Q: The target is a DUF6922 domain-containing protein from Bacteroidota, with this sequence: MFWDQRYDDIDWTNGYRSIIARVIERGNQEDWEEMLHFYGRPKVVNALKNEIKYLPDYAIEDVCSYFNLRKEQLLCYNRKQLRKGHWI

The starting nanobody, numbered sequentially along its chain, is: QVQLQESGGGLVQAGGSLRLSCAASGSISSIYAMGWYRQAPGKEREFVAAINFTGRTDYADSVKGRFTISRDNAKNTVYLQMNSLKPEDTAVYYCAVALDYTLGYAYWGQGTQVTVSS

Structure prediction before any mutation:
Amino acid sequence: MFWDQRYDDIDWTNGYRSIIARVIERGNQEDWEEMLHFYGRPKVVNALKNEIKYLPDYAIEDVCSYFNLRKEQLLCYNRKQLRKGHWI
Amino acid sequence: QVQLQESGGGLVQAGGSLRLSCAASGSISSIYAMGWYRQAPGKEREFVAAINFTGRTDYADSVKGRFTISRDNAKNTVYLQMNSLKPEDTAVYYCAVALDYTLGYAYWGQGTQVTVSS
């Protein structure tokens, strides 16, 4: 029991962020609804804003449209701008 | 497993407007995107507009600023508002459904005729 919890913690270290990013990138409407049901909207939105480091451009647009966010609120977008040298 | 019903086509004078509708039924939870294509006689079928389940839209350059695609999620229906119509917009308009982000359109409507007279 005790060892099972520790292995479960290891298995979950970046699991939710990777799962959320995969669903955003490749999921249909049903997959997004299941993600939101499982994790809750606040956790998903926080991961998009502060934790998920990469999404393709089309997925950034999907996130912004679906959640009514601006691109500048997303970590992955801000990271892309820094790599292009557009930040001051 | 998705059925599409198009409506709203017809005859209109240049400069006029039409609104096309495409209602989806069946396995609609799996729909990623819905869109419109058109085919004029003797020409290849061409993309017009699409909207996905998140509300992201895309348009062909030839219709930007004149056509607007929208979706009523409660009815699983997409609309194409066509304003400032030109004779060059004359075609059969087909509704299509994609089931995933790769936009491989798996289901097509039977088409609705739009005719724009001078």

A: Every structure and effect described here comes from a computed prediction rather than a measurement.

Q: What happens with valine in place of the binder's Phe53 and arginine in place of its Tyr101?

A: Predicted affinity is much lower. In the starting design, Phe53 in CDR2 rests against the target's Asn28, Gln29 and Trp32, while Tyr101 in CDR3 lies against the target's Arg26. The variant has no reliable pose. Valine offers less surface, and arginine may repel Arg26, but either mutation could be responsible.

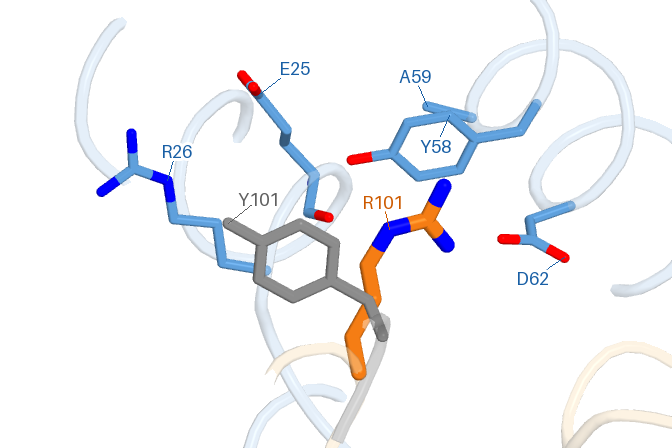
Arginine in place of Tyr101, overlaid on the earlier pose near Glu25, Arg26 and Tyr58, with the old side chain gray, the new one orange and target residues blue. Only one of the repeated predictions is pictured each time, with dashes for its possible hydrogen bonds; the description keeps to bonds found in a majority of the models.

Q: What about asparagine in place of Gly55 in CDR2?

A: This is a poorer predicted binder. Gly55 only grazes the target's Ser65, and with asparagine the binding arrangement becomes uncertain. So light a contact does not explain the loss.

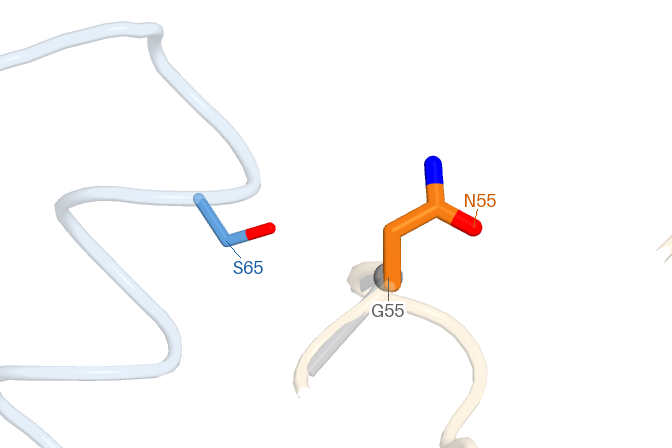
Asparagine in place of Gly55, with the target's Ser65.

Q: And leucine in place of Phe53?

A: The calculation strongly disfavors it, and the nanobody cannot be placed with confidence. Leucine is hydrophobic too, so the patch around the target's Trp32 seems to need more than that, probably the broad, flat face of the phenyl ring.

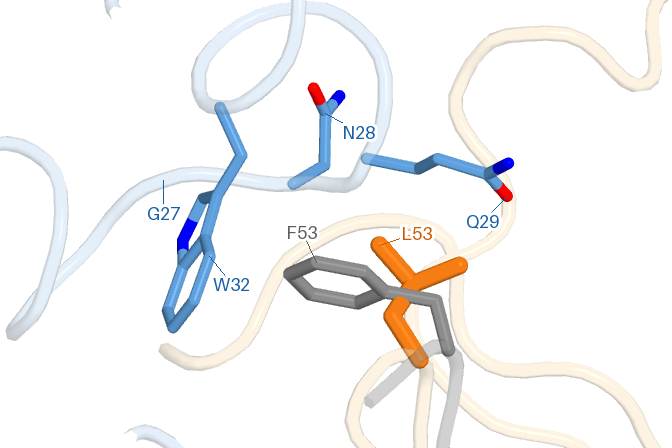
Leucine in place of Phe53, overlaid on the earlier pose near the target's Asn28, Gln29 and Trp32.

Q: How does glycine in place of both Ser29 and Arg56 fare?

A: It is predicted to diminish binding sharply. Ser29 in CDR1 only brushes the target's Gln29 and Glu30, but Arg56 in CDR2 lies against Tyr58, Glu61 and Asp62 and forms a salt bridge with Asp62. No dependable pose remains. Losing that positive side chain is the likelier cause, though two glycines could also loosen the loops.

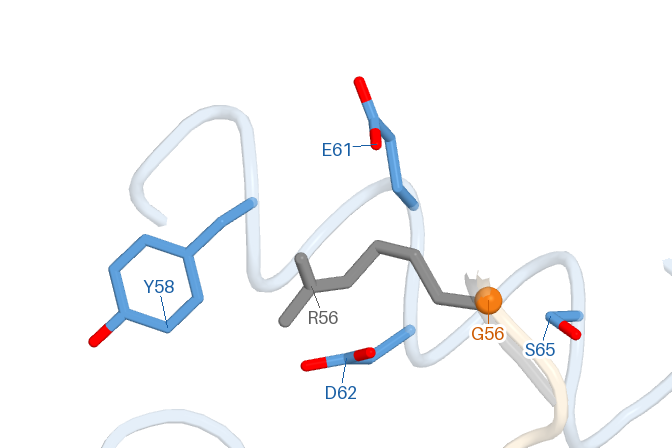
Glycine in place of Arg56, overlaid on the earlier pose near the target's Tyr58, Glu61 and Asp62.

Q: What about serine in place of Asn52, leucine in place of Gly55 and lysine in place of Arg56?

A: The variant is a far poorer predicted binder, with no settled pose. In the baseline, Asn52 in CDR2 hydrogen-bonds to the target's Asp62, which Arg56 also holds. Serine is shorter, and lysine keeps the charge but lacks arginine's flat, branched tip, so both links may suffer.

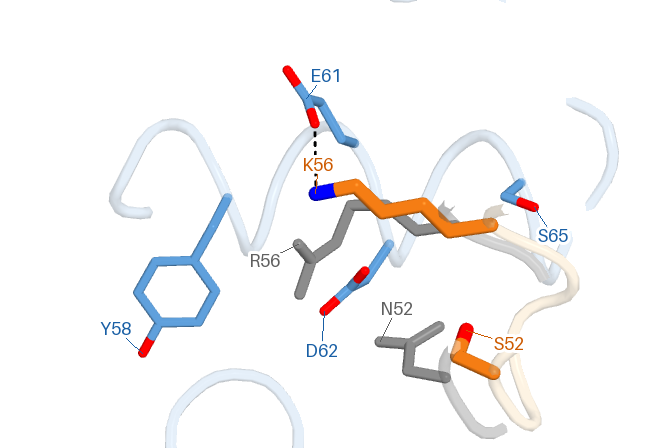
Lysine in place of Arg56 and serine in place of Asn52, with the target's Tyr58, Glu61 and Asp62.

Q: And leucine in place of Gly55 alone?

A: Predicted affinity is essentially unchanged, and the baseline keeps glycine. Leucine grazes the target's Ser65 just as glycine does. There is evidently room here, which points to positions 52 and 56 for the previous loss.

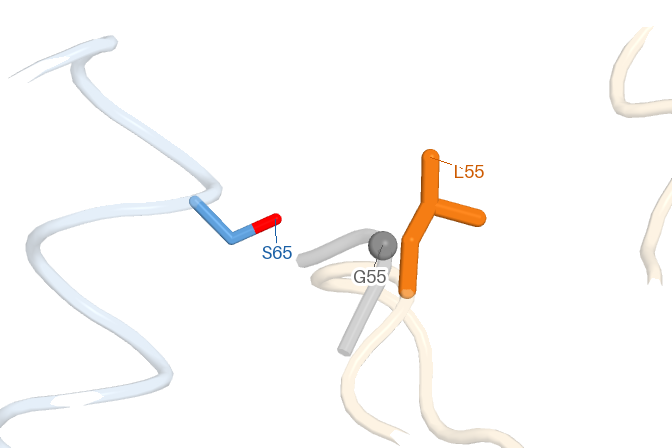
Leucine in place of Gly55, with the target's Ser65.

Q: What does glutamate in place of Asn52 do?

A: It is heavily disfavored by the calculation, which finds no convincing pose. Asparagine can donate a hydrogen bond to the target's Asp62. Glutamate normally cannot, and its negative charge probably repels that aspartate.

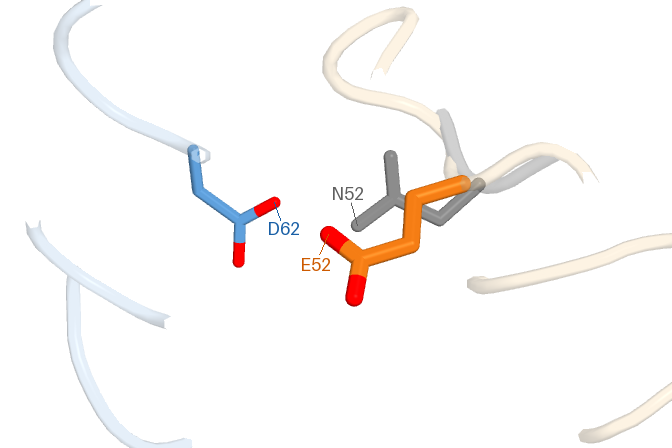
Glutamate in place of Asn52, overlaid on the earlier pose near the target's Asp62.

Q: What about arginine in place of Ser29 with threonine in place of Phe53?

A: Predicted affinity is far lower, and the pose is again uncertain. Small, polar threonine is unlikely to cover the target's Asn28, Gln29 and Trp32 as the ring does. That fits the leucine result, although arginine at the edge of the interface may contribute.

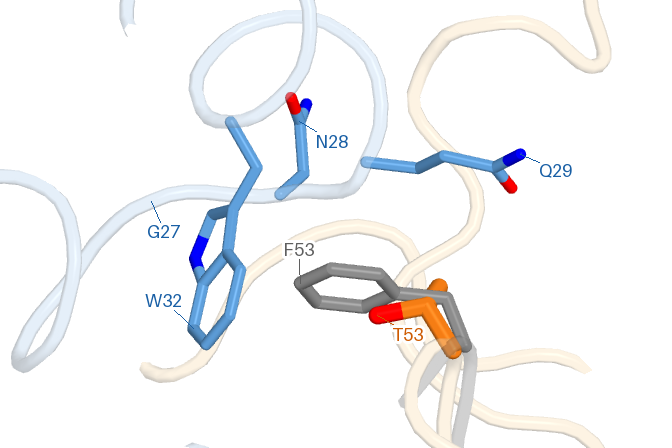
Threonine in place of Phe53, overlaid on the earlier pose near the target's Asn28, Gln29 and Trp32.

Q: And threonine in place of Ile28 in CDR1?

A: This is a better predicted binder and becomes the baseline. Neither residue makes steady contact with the target, so any effect is presumably indirect, perhaps through the loop's shape.

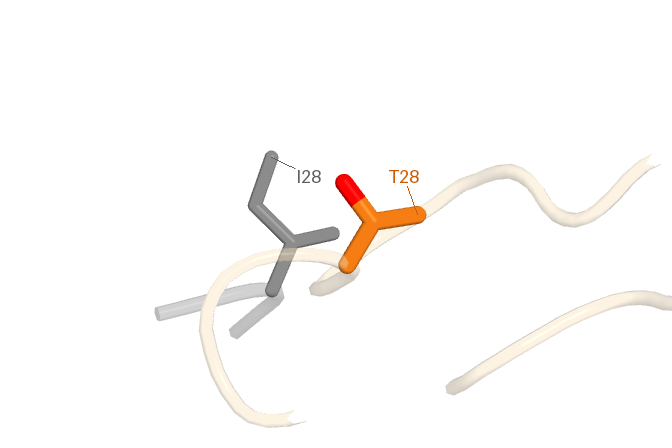
Threonine in place of Ile28, with no target residue close enough to show.

Q: How does asparagine in place of the binder's Asp58 in CDR2 fare?

A: It is predicted to boost binding and joins Thr28 in the baseline. This position has no lasting target contact before or after. Removing a negative charge from a loop that faces the target's Glu61 and Asp62 might help at a distance.

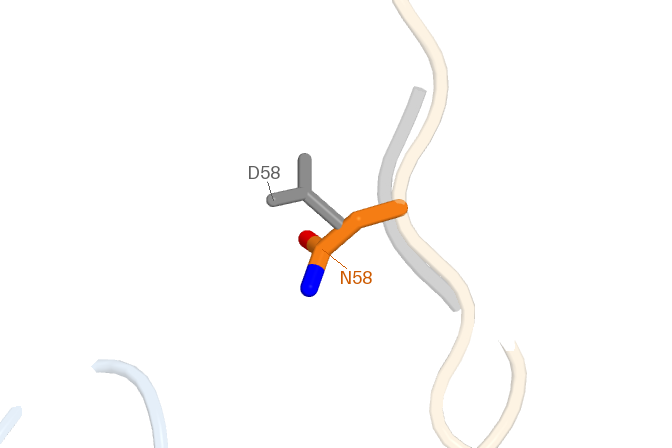
Asparagine in place of Asp58, with no target residue close enough to show.

Q: What about lysine in place of Asn52, histidine in place of Arg56 and isoleucine in place of Thr57?

A: The calculation favors the variant, and all three mutations are carried forward. Lys52 forms a salt bridge with the target's Asp62, where asparagine offers a hydrogen bond. His56 rests only against Glu61, giving up arginine's salt bridge, its packing with Tyr58 and Asp62, and a hydrogen bond to the Tyr58 backbone. Position 57 stays out of steady contact.

The binder's Thr54 also trades its backbone hydrogen bond to the target's Ser65 for one to the backbone of Tyr66. Asp62 thus keeps a positive partner from a different position, which may explain why arginine can go, though no mutation can be credited alone.

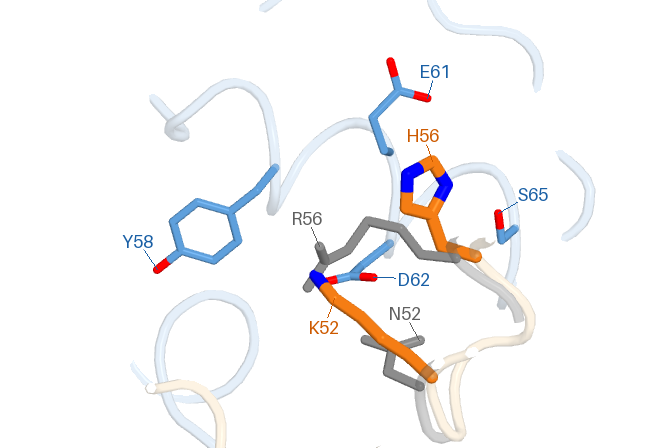
Histidine in place of Arg56 and lysine in place of Asn52, with the target's Tyr58, Glu61 and Asp62.

Q: And histidine in place of Lys52, proline in place of Phe53 and arginine in place of His56?

A: This is a much poorer predicted binder, without a trustworthy pose. It removes both the lysine that pairs with the target's Asp62 and the ring beside Trp32, and proline may distort the loop. Restoring Arg56 does not compensate.

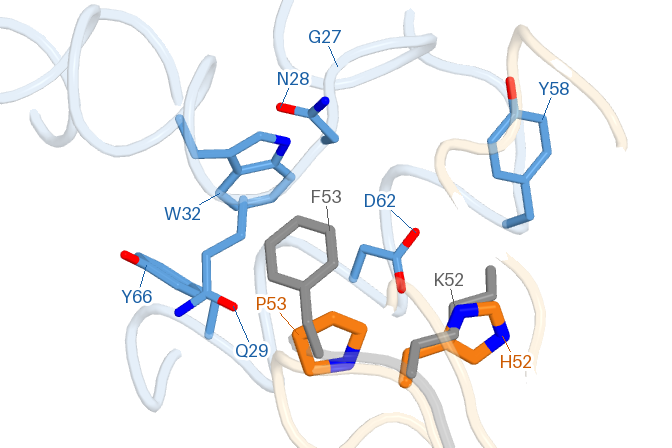
Proline in place of Phe53 and histidine in place of Lys52, overlaid on the earlier pose near the target's Trp32 and Asp62.

Q: What happens with arginine in place of Lys52 and glutamate in place of Gly55?

A: Predicted affinity is lower, so the baseline stands. Arg52 forms salt bridges with both Glu61 and Asp62 on the target and hydrogen-bonds to the Tyr58 backbone, while Glu55 only skims Ser65. The binder also gains hydrogen bonds from Tyr32 to Asp62 and from His56 to Glu61, and Tyr101 meets Tyr58. These added contacts do not explain the decline. Glutamate's charge near an acidic surface is one possible cost.

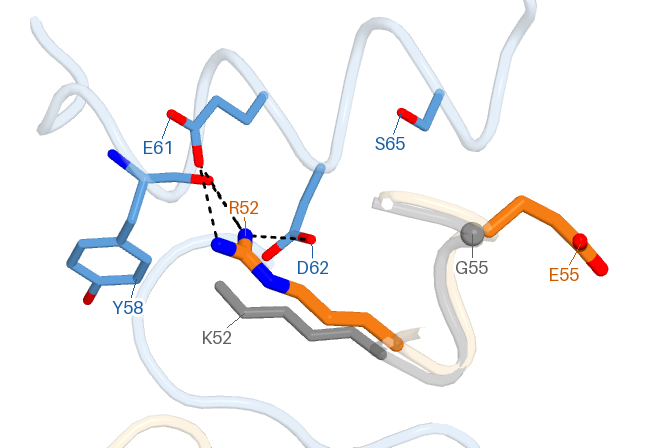
Arginine in place of Lys52 and glutamate in place of Gly55, with the target's Glu61, Asp62 and Ser65.

Q: What about serine in place of both Gly55 and Gly104?

A: The pair is favored by the calculation and enters the baseline. Ser55 still only brushes the target's Ser65, and position 104 in CDR3 makes no steady contact either way. Serine is less flexible than glycine, so one or both loops may be steadier.

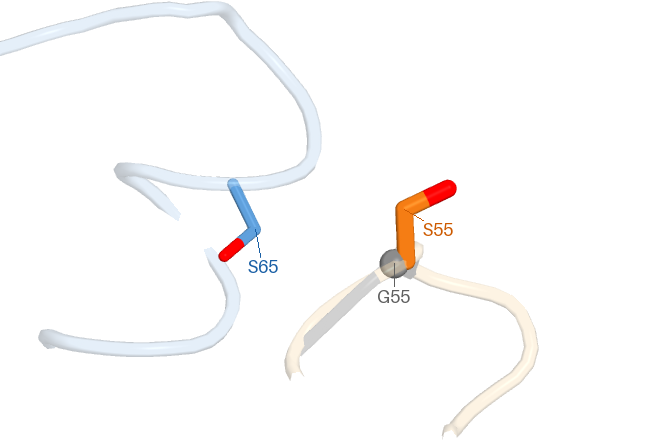
Serine in place of Gly55, with the target's Ser65.

Q: And histidine in place of Phe53 with tryptophan in place of Tyr101?

A: They are predicted to diminish binding greatly, and no clear pose emerges. In the baseline, Tyr101 both lies against the target's Arg26 and hydrogen-bonds to it. Tryptophan is bulkier and lacks the hydroxyl, while histidine is smaller and more polar than Phe53. Keeping aromatic rings at both sites is apparently not enough.

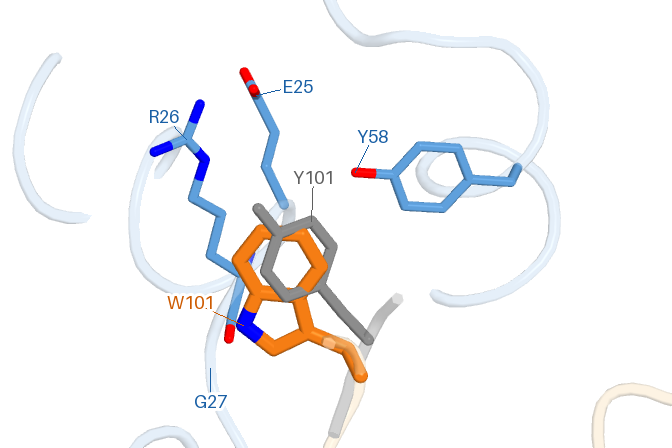
Tryptophan in place of Tyr101, overlaid on the earlier pose near the target's Glu25, Arg26 and Tyr58.

Q: How about asparagine in place of Ser55 and threonine in place of Tyr101?

A: Predicted affinity is far lower. Asn55 grazes the target's Ser65 as serine does. Thr101 touches Arg26 and Tyr58 and hydrogen-bonds to the Glu25 backbone, but the hydrogen bond to Arg26 is gone. Elsewhere, the binder's Ser29 gains a backbone hydrogen bond with Glu30, Tyr32 bonds to Asp62 and Phe53 reaches Tyr66, while Lys52 loses its packing against Asp62. The missing tyrosine may matter, but asparagine at 55 is also disfavored alone in the starting design.

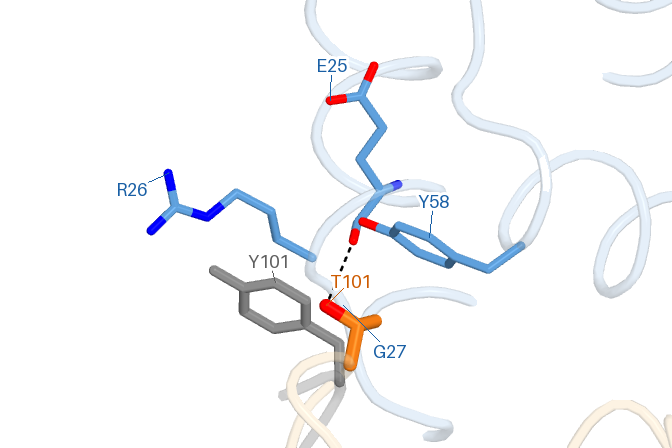
Threonine in place of Tyr101, with the target's Glu25, Arg26 and Tyr58.

Q: Which design is best overall?

A: The baseline with Thr28, Lys52, Ser55, His56, Ile57, Asn58 and Ser104 is a far better predicted binder than the start, with a confidently modelled interface. Its sequence is: QVQLQESGGGLVQAGGSLRLSCAASGSTSSIYAMGWYRQAPGKEREFVAAIKFTSHINYADSVKGRFTISRDNAKNTVYLQMNSLKPEDTAVYYCAVALDYTLSYAYWGQGTQVTVSS

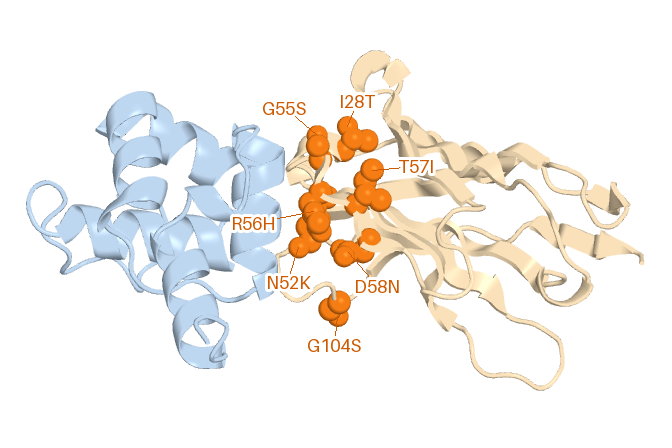
The final complex, with the target pale blue, the binder pale orange and the side chains that differ from the start as orange spheres.

Q: What does this target want from a binder?

A: The predictions favor an interface carried mainly by CDR2. Phenylalanine at 53 covers the target's Asn28, Gln29 and Trp32, and every variant replacing it fares much worse. The target's Asp62 suits a positive partner, here Lys52, with a hydrogen bond from Thr54, which also nestles against Trp32 and Tyr66. His56 rests on Glu61 and hydrogen-bonds to Ser65. Beyond CDR2, Tyr101 holds the target's Arg26, and Tyr32, never mutated, touches Asn28.

The calculations argue against glutamate at 52, asparagine at 55, leaving Asp62 without a positive partner and, less certainly, replacing Tyr101. They favor Thr28 and Asn58 despite no steady contact, while extra contacts alone do not ensure higher predicted affinity.